Client: Which surface of the target does the binder cover?

Consultant: A loop-rich face of maltose O-acetyltransferase, where aromatic and aliphatic side chains lie among glycines and exposed backbone, with charged residues at the edge.

Client: The target sequence is MIQPPFFCDYGYNIHAGPGVFMNFNCVILDVCPVYIGAGTMFGPAVQVLTATHPIDAAERARGPEYAKPIRIGRDCWIGGAAIIQPGVTIGDRCIVGAGAVVTKDVPDDTIVVGNPARPLVK

The starting minibinder is GIEVKKEGDRLEIKVSKEELEKSLEEAHKRVRSIMKEEGFDIEKNRLYLNPDIDEEGDLWVYLQKLPHN

Here is the predicted structure of the unmutated complex.
Amino acid sequence: MIQPPFFCDYGYNIHAGPGVFMNFNCVILDVCPVYIGAGTMFGPAVQVLTATHPIDAAERARGPEYAKPIRIGRDCWIGGAAIIQPGVTIGDRCIVGAGAVVTKDVPDDTIVVGNPARPLVK
Amino acid sequence: GIEVKKEGDRLEIKVSKEELEKSLEEAHKRVRSIMKEEGFDIEKNRLYLNPDIDEEGDLWVYLQKLPHN
Repeated sequence: MIQPPFFCDYGYNIHAGPGVFMNFNCVILDVCPVYIGAGTMFGPAVQVLTATHPIDAAERARGPEYAKPIRIGRDCWIGGAAIIQPGVTIGDRCIVGAGAVVTKDVPDDTIVVGNPARPLVK
Repeated sequence: GIEVKKEGDRLEIKVSKEELEKSLEEAHKRVRSIMKEEGFDIEKNRLYLNPDIDEEGDLWVYLQKLPHN
């Protein structure tokens, strides 16, 4: 279930399991595959960004676009305005705090918050 | 524990850090069940839904039913 408005590049590279919910204003740049496991829920304005540009200024000026697939596991809770960066794998049953910027893989059963996102310390 | 506050078209669910530490899977199931029991069905309603973790480590799920256009 996706509540509009919603933006993606292609749509056909988004592979969502049953029961996935996305609130309004989500963006998925599916330049390459994006996988979202069953039951995962997005708050509003979540951005799943497979696309990036090279760091080298000369290569960037030529305009190539790079993409790294993103995987998000089942039964995750992705807080509103969270940003998932290219190539990130988020495991199952994770919680991503609202506004978090996920730059690195998140293991199963992990809560991450902040920018850059870090595991919540017990 | 889990605390639920409903006020008209608004629903607020708090899941304590302790409850989350017991089982994230059960916490997710419990929140979804509460949403359905309180009439906040994601398949039947246009909803604002925002889950967040506060500084205490508690999960807050804020929901509001939105009017149809």

How do they meet?

Consultant: The binder's second helix lies across the target's Trp77, Arg93 and Ile95, while its third strand runs from Phe21 and Asn23 toward Ile111. All structures and binding effects here are computed predictions, not laboratory measurements. Edits always refer to the binder, and each variant is compared with the current lead, initially the starting design.

Client: What's the binding outcome of Arg32His + Ile53Trp?

Consultant: A large predicted reduction, with no reliable placement on the target. In the lead, helical Arg32 forms a salt bridge with the target's Asp75 and hydrogen-bonds to the Gly39 backbone, while strand residue Ile53 nestles against Ile95, Ile111 and Val113. Histidine is shorter and mostly neutral, and tryptophan much bulkier, so either could be responsible.

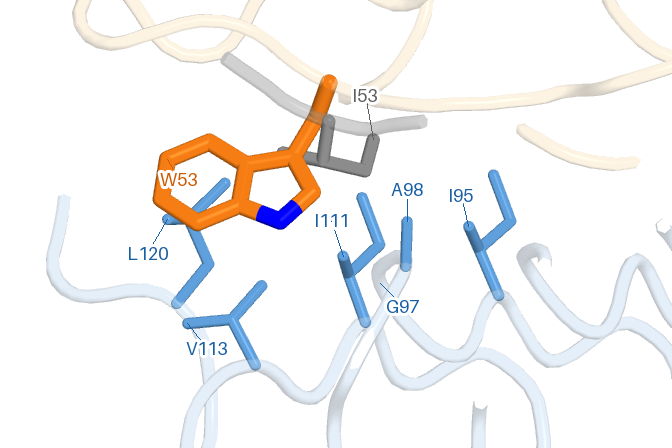
Ile53Trp near Ile95, Ile111 and Val113, with the old side chain gray, the new one orange and target residues blue. Only one of the repeated predictions is pictured each time, with dashes for its possible hydrogen bonds; the text follows the consensus of the predictions, so the two can differ.

Client: Does His28Ile + Leu49Asn render the binder less effective?

Consultant: Yes, far less effective in the prediction, and its position becomes uncertain. Helical His28 normally hydrogen-bonds to the target's Asp75 backbone and touches Trp77, while Leu49, on the third strand, rests against Phe21. Isoleucine cannot make that bond, and asparagine brings polarity to a greasy spot, but their effects are inseparable.

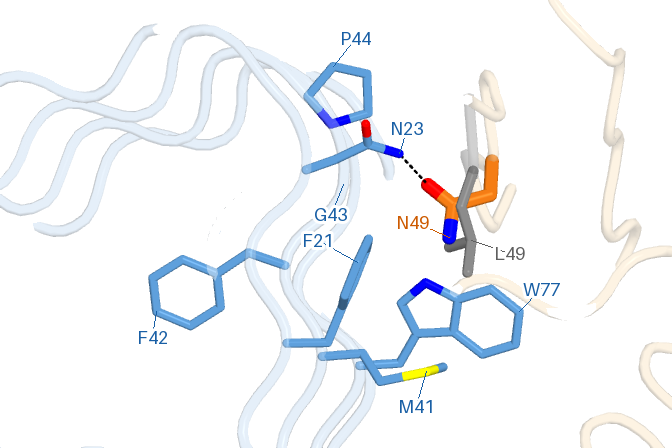
Leu49Asn near the target's Phe21, Met41 and Trp77.

Client: Is the Leu49Phe + Gly57Trp variant a weaker or stronger partner?

Consultant: Weaker, the model suggests, without a trustworthy bound arrangement. Both edits add bulk: one beside the target's Phe21, the other on the fourth strand, where Gly57 only grazes Leu120. Either might crowd the interface.

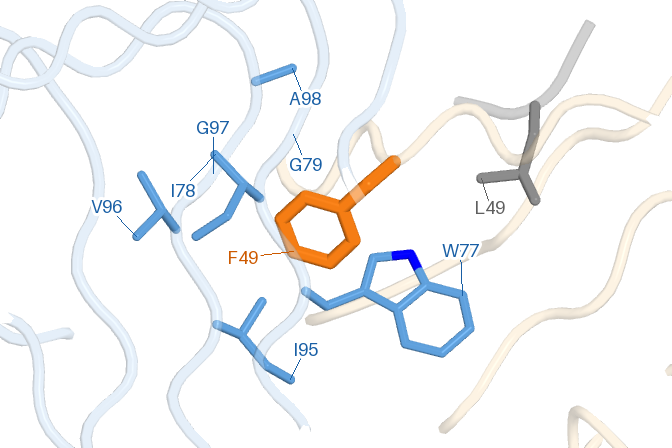
Leu49Phe, with the variant laid onto the earlier design's pose and the target's Trp77, Gly79 and Ile95 drawn.

Client: Would swapping the current lead for Glu25Lys improve binding?

Consultant: No, it's predicted to be a lateral change. Either side chain on the second helix leans against the target's Arg93. Reversing the charge makes little difference, which suggests this contact depends little on electrostatics. The starting design stays.

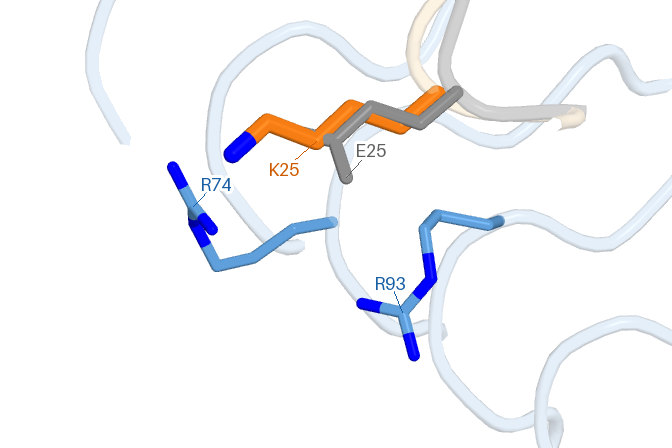
Glu25Lys beside the target's Arg74 and Arg93.

Client: Describe the binding consequence of Leu49Phe alone.

Consultant: Improvement, as predicted, making this the current lead. Phenylalanine keeps the Phe21 contact and the backbone hydrogen bond to Asn23, and also reaches the target's Met41, Phe42 and Trp77. Its ring seems to fill a hydrophobic hollow that leucine leaves partly empty. That points to Gly57Trp as the liability in the earlier pair.

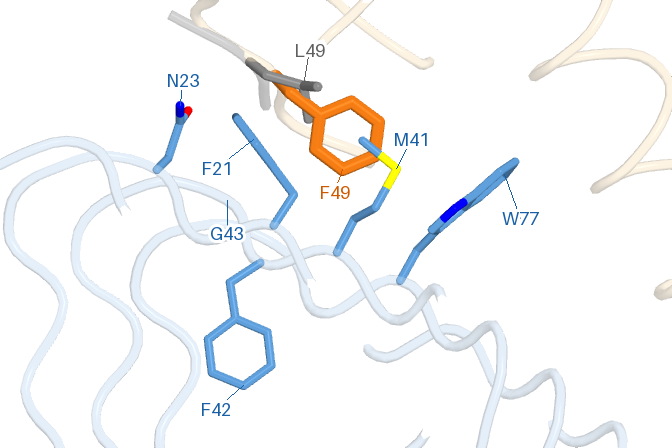
Leu49Phe among the target's Phe21, Met41, Phe42 and Trp77.

Client: What's the binding outcome of Ala27Asp?

Consultant: No meaningful shift is predicted. Both residues, on the second helix, only skim the target's Trp77, so the added charge probably escapes burial. Ala27 stays.

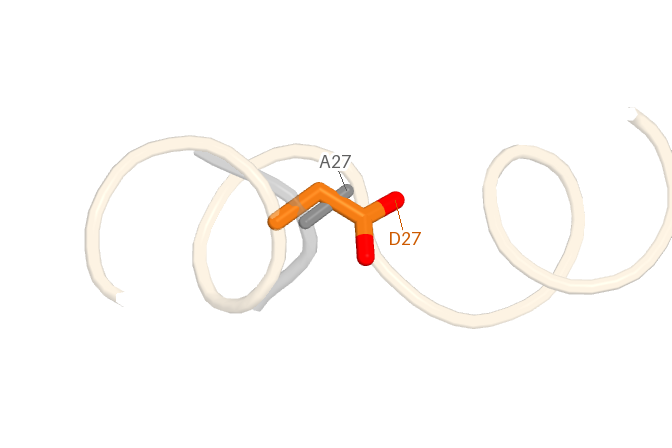
Ala27Asp, with no target residue close enough to be drawn.

Client: Does Leu47Thr make the binder less effective?

Consultant: No, about equally effective in the model. This position opens the third strand and engages the target through backbone hydrogen bonds, which may explain the tolerance. Threonine keeps the bond to Asn23 and loses the one to Gln3. The lead is unchanged.

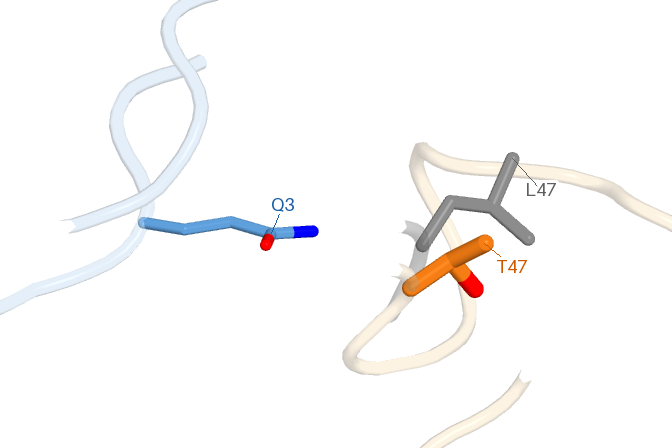
Leu47Thr beside the target's Gln3.

Client: Is Glu21Ser + Leu24Ala + Pro51Ala + Asn69Asp a weaker or stronger partner?

Consultant: Weaker, it appears from the prediction. Helical Leu24 sits against the target's Ile95, Asp109, Thr110 and Ile111, whereas alanine merely brushes Asp109. On the strand, Ala51 loosens proline's fit against Trp77 and Gly79. Positions 21 and 69 have little or no contact either way, so lost hydrophobic packing is the likeliest cause.

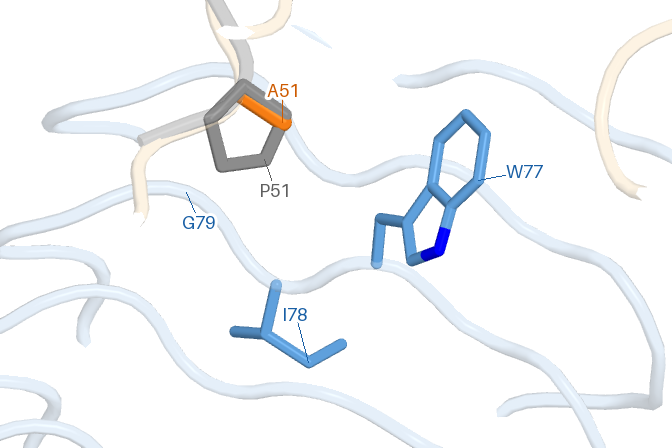
Pro51Ala near the target's Trp77, Ile78 and Gly79.

Client: Would swapping the current lead for His28Met improve binding?

Consultant: Yes, a predicted improvement, and it is carried forward. Methionine gives up the hydrogen bond to the target's Asp75 backbone, keeps Trp77 and Ile95, and adds Cys76 and Arg93. A flexible nonpolar chain apparently fits here well enough to outweigh the lost bond.

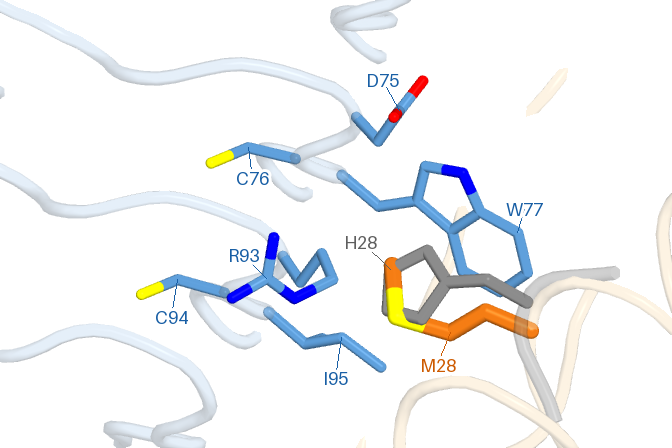
His28Met among the target's Asp75, Trp77, Arg93 and Ile95.

Client: What is the consequence of Ile42Met + Asn50Asp?

Consultant: Decline, in the model. Loop residue 42 still touches the target's Phe21 and Met41, and strand residue 50 still meets Pro44 and hydrogen-bonds to the Gly80 backbone. The contacts don't explain the drop.

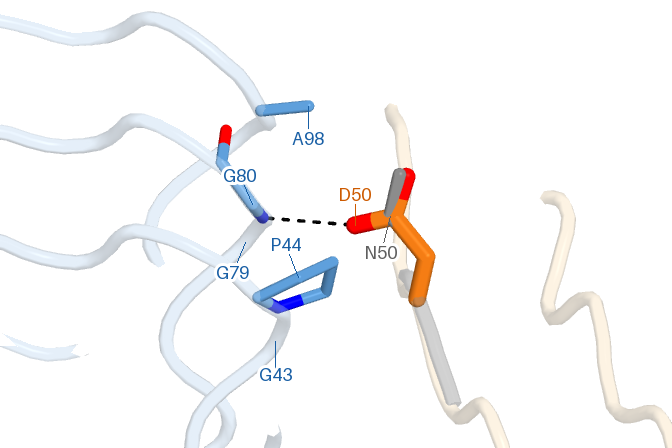
Asn50Asp near the target's Pro44, Gly79 and Gly80.

Client: What's the binding outcome of Leu20Ser + Pro51Thr + Ile53Val + Gly57Pro?

Consultant: A large predicted reduction, leaving no dependable placement. In the lead, Leu20 on the first helix and Ile53 both cover the target's Ile111, and Pro51 meets Trp77. Smaller or more polar replacements could erode that cover, while proline at 57 could distort the fourth strand. No single edit can be blamed.

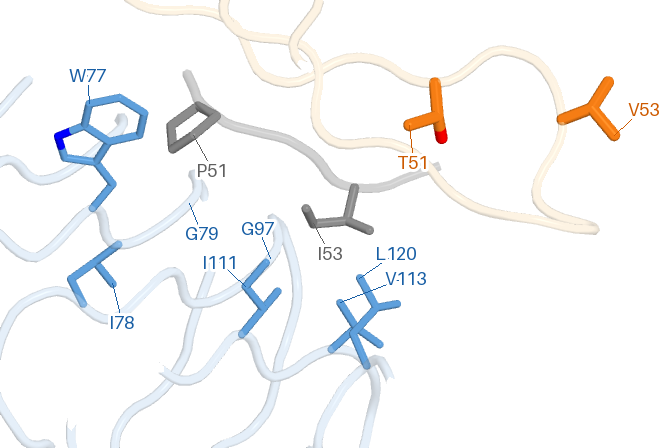
Pro51Thr and Ile53Val, with the variant laid onto the earlier design's pose, near the target's Trp77, Ile111 and Val113.

Client: Does Ile42Met + Arg46Gly + Leu47Arg + Pro51Val render the binder less effective?

Consultant: No, it's predicted to be more effective, and all four edits enter the lead. Val51 keeps the target's Trp77 and trades Gly79 for Ile95. Loop residue Gly46 takes over the backbone hydrogen bond to Gln3 from position 47, where arginine makes only glancing contact. Met42 keeps isoleucine's partners. Valine's nonpolar, strand-friendly shape may help, but the credit belongs to the set.

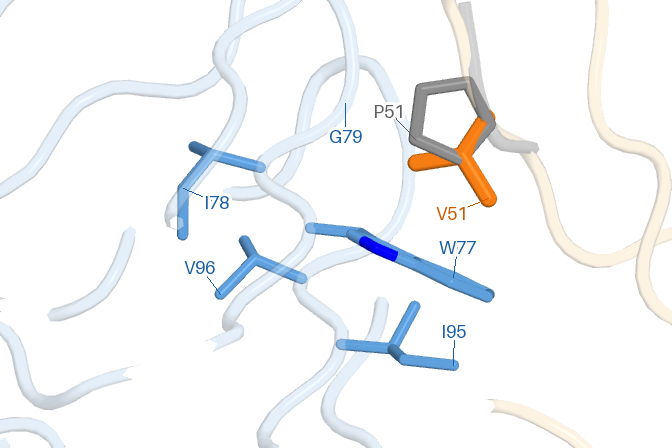
Pro51Val beside the target's Trp77, Gly79 and Ile95.

Client: Is the Phe49Met variant a weaker or stronger partner?

Consultant: Weaker, the prediction indicates. Methionine retains the target's Phe21, Met41 and Phe42 but loses Trp77, and the binder's Val51 slips off Ile95. A flexible chain probably fills this aromatic hollow less well than a flat ring.

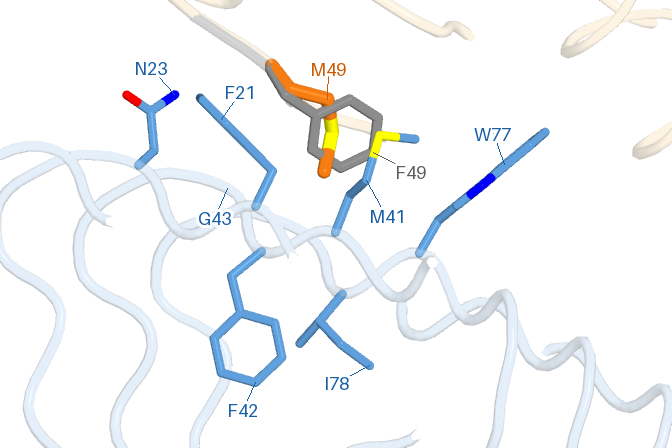
Phe49Met among the target's Phe21, Met41, Phe42 and Trp77.

Client: Would moving to Met28Glu + Tyr48Leu + Val51Ile + Val61Thr improve binding?

Consultant: No, a major predicted setback. Glu28 keeps methionine's neighbors but places a charge against the target's Trp77 and Ile95. On the third strand, Leu48 largely loses tyrosine's contact with Phe24 and Pro44, and Ile51 trades Ile95 for Gly79. On the fourth, Thr61 loosens valine's contact with Trp77. Polarity around that tryptophan is a plausible cost, though not isolated.

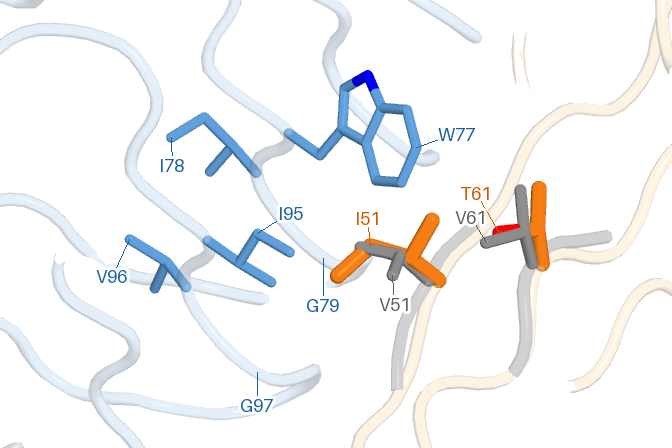
Val51Ile and Val61Thr near the target's Trp77, Gly79 and Ile95.

Client: A verdict on the consequence of Lys44Arg + Phe49Met?

Consultant: Decline, as modelled. Loop position 44 only brushes the target's Met1 with either residue. Met49 does reach Trp77 here, though Val51 again loses Ile95. Touching the same neighbors therefore seems insufficient without the ring's shape.

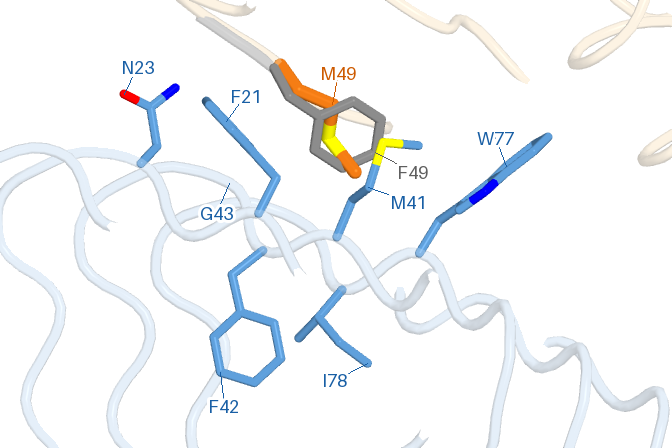
Phe49Met near the target's Phe21, Phe42 and Trp77.

Client: What's the binding outcome of Phe49Leu + Asn50His?

Consultant: A large predicted reduction. Leucine loses the target's Phe42 and Trp77, consistent with its earlier disadvantage. His50 loses both Pro44 and the Gly80 hydrogen bond, only skimming Ala98. Its ring may be too bulky for this glycine-lined spot.

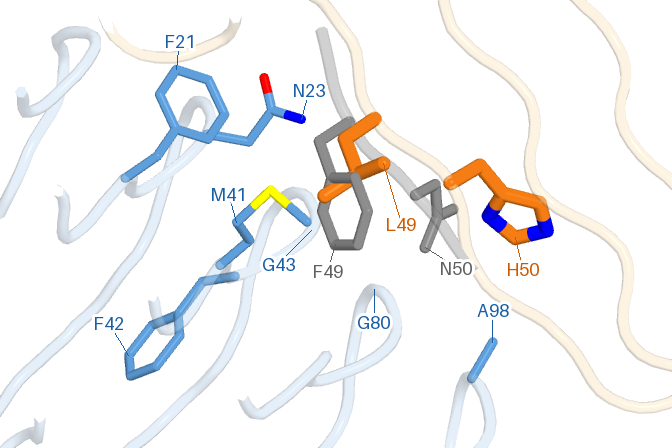
Phe49Leu and Asn50His near the target's Phe21, Phe42, Gly80 and Ala98.

Client: Does Tyr48Phe leave the binder less effective?

Consultant: No, equally effective by prediction. Either ring lies against the target's Phe24 and Pro44, so the hydroxyl seems dispensable. The lead keeps tyrosine.

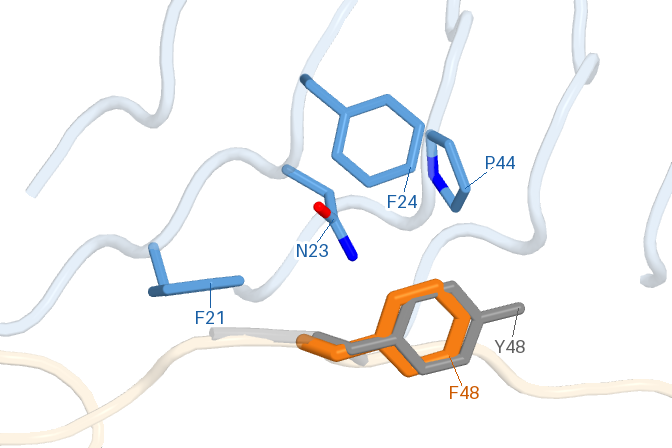
Tyr48Phe beside the target's Phe24 and Pro44.

Client: Is Tyr48Met + Phe49Val a weaker or stronger partner?

Consultant: Much weaker, it appears in the model. Met48 keeps the target's Pro44 but loses Phe24, and Val49 falls short of Phe42 and Trp77. The backbone bond to Asn23 survives, yet apparently cannot compensate for removing both rings.

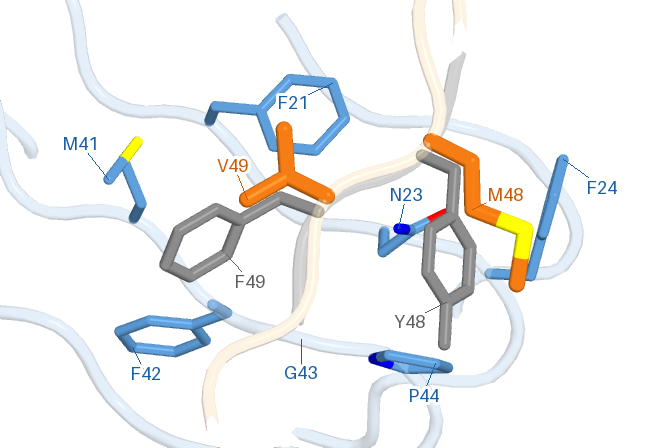
Tyr48Met and Phe49Val near the target's Phe21, Phe24, Phe42 and Pro44.

Client: Would swapping the current lead for Glu21Ile + Asn50Asp improve binding?

Consultant: Yes, a predicted improvement, and both edits are kept. On the first helix, Ile21 settles against the target's Lys122, which glutamate only grazed, and the binder's Lys17 gains a hydrogen bond to the Val121 backbone. Asp50 keeps asparagine's contacts, while Tyr48 trades Pro44 for Asn23 and Val51 loses Ile95. Since Asn50Asp also appears in a weaker variant, Ile21 is the likelier contributor, but neither is isolated.

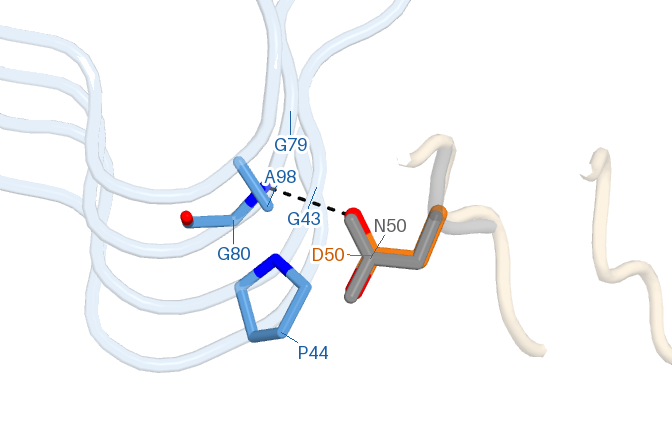
Asn50Asp beside the target's Pro44, Gly80 and Ala98.

Client: Which design is best overall?

Consultant: That last variant, predicted to bind far better than the start, with a confidently modelled interface. It carries Glu21Ile + His28Met + Ile42Met + Arg46Gly + Leu47Arg + Leu49Phe + Asn50Asp + Pro51Val.

Its sequence is GIEVKKEGDRLEIKVSKEELIKSLEEAMKRVRSIMKEEGFDMEKNGRYFDVDIDEEGDLWVYLQKLPHN

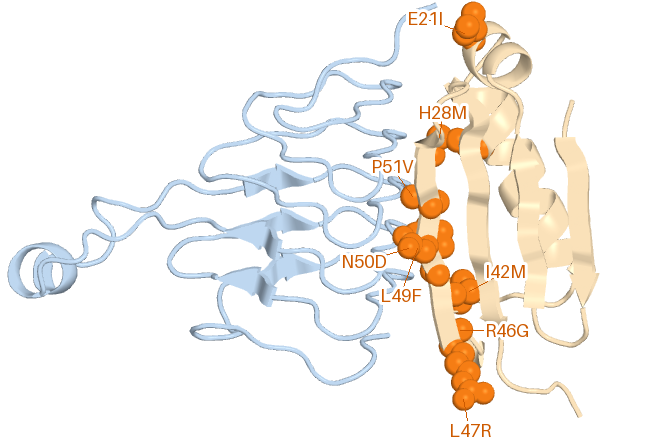
The whole final complex, with the target pale blue, the binder pale orange and side chains that differ from the start as orange spheres.

Client: What does this target want from a binder?

Consultant: The predictions favor nonpolar cover around the target's Trp77 and Ile95. The clearest preferences are phenylalanine at binder position 49, reaching from Phe21 to Trp77, and methionine at 28. Valines at 51 and 61 complete that cover, while Leu20, Leu24 and Ile53 shield the target's Ile111, though these are only varied in combination. Either tyrosine or phenylalanine at 48 suits the target's Phe24.

The favored designs also keep their polar anchors: the binder's Arg32 to the target's Asp75, the backbone of 49 to Asn23, and asparagine or aspartate at 50 to Gly80. Binder positions 25, 27 and 47 tolerate the substitutions tried.

The predictions argue against giving up the ring at 49 or placing tryptophan at 57. More tentatively, they disfavor histidine at 50, shrinking the leucines at 20 and 24, and putting charged or polar side chains at 28 and 61, against the target's Trp77.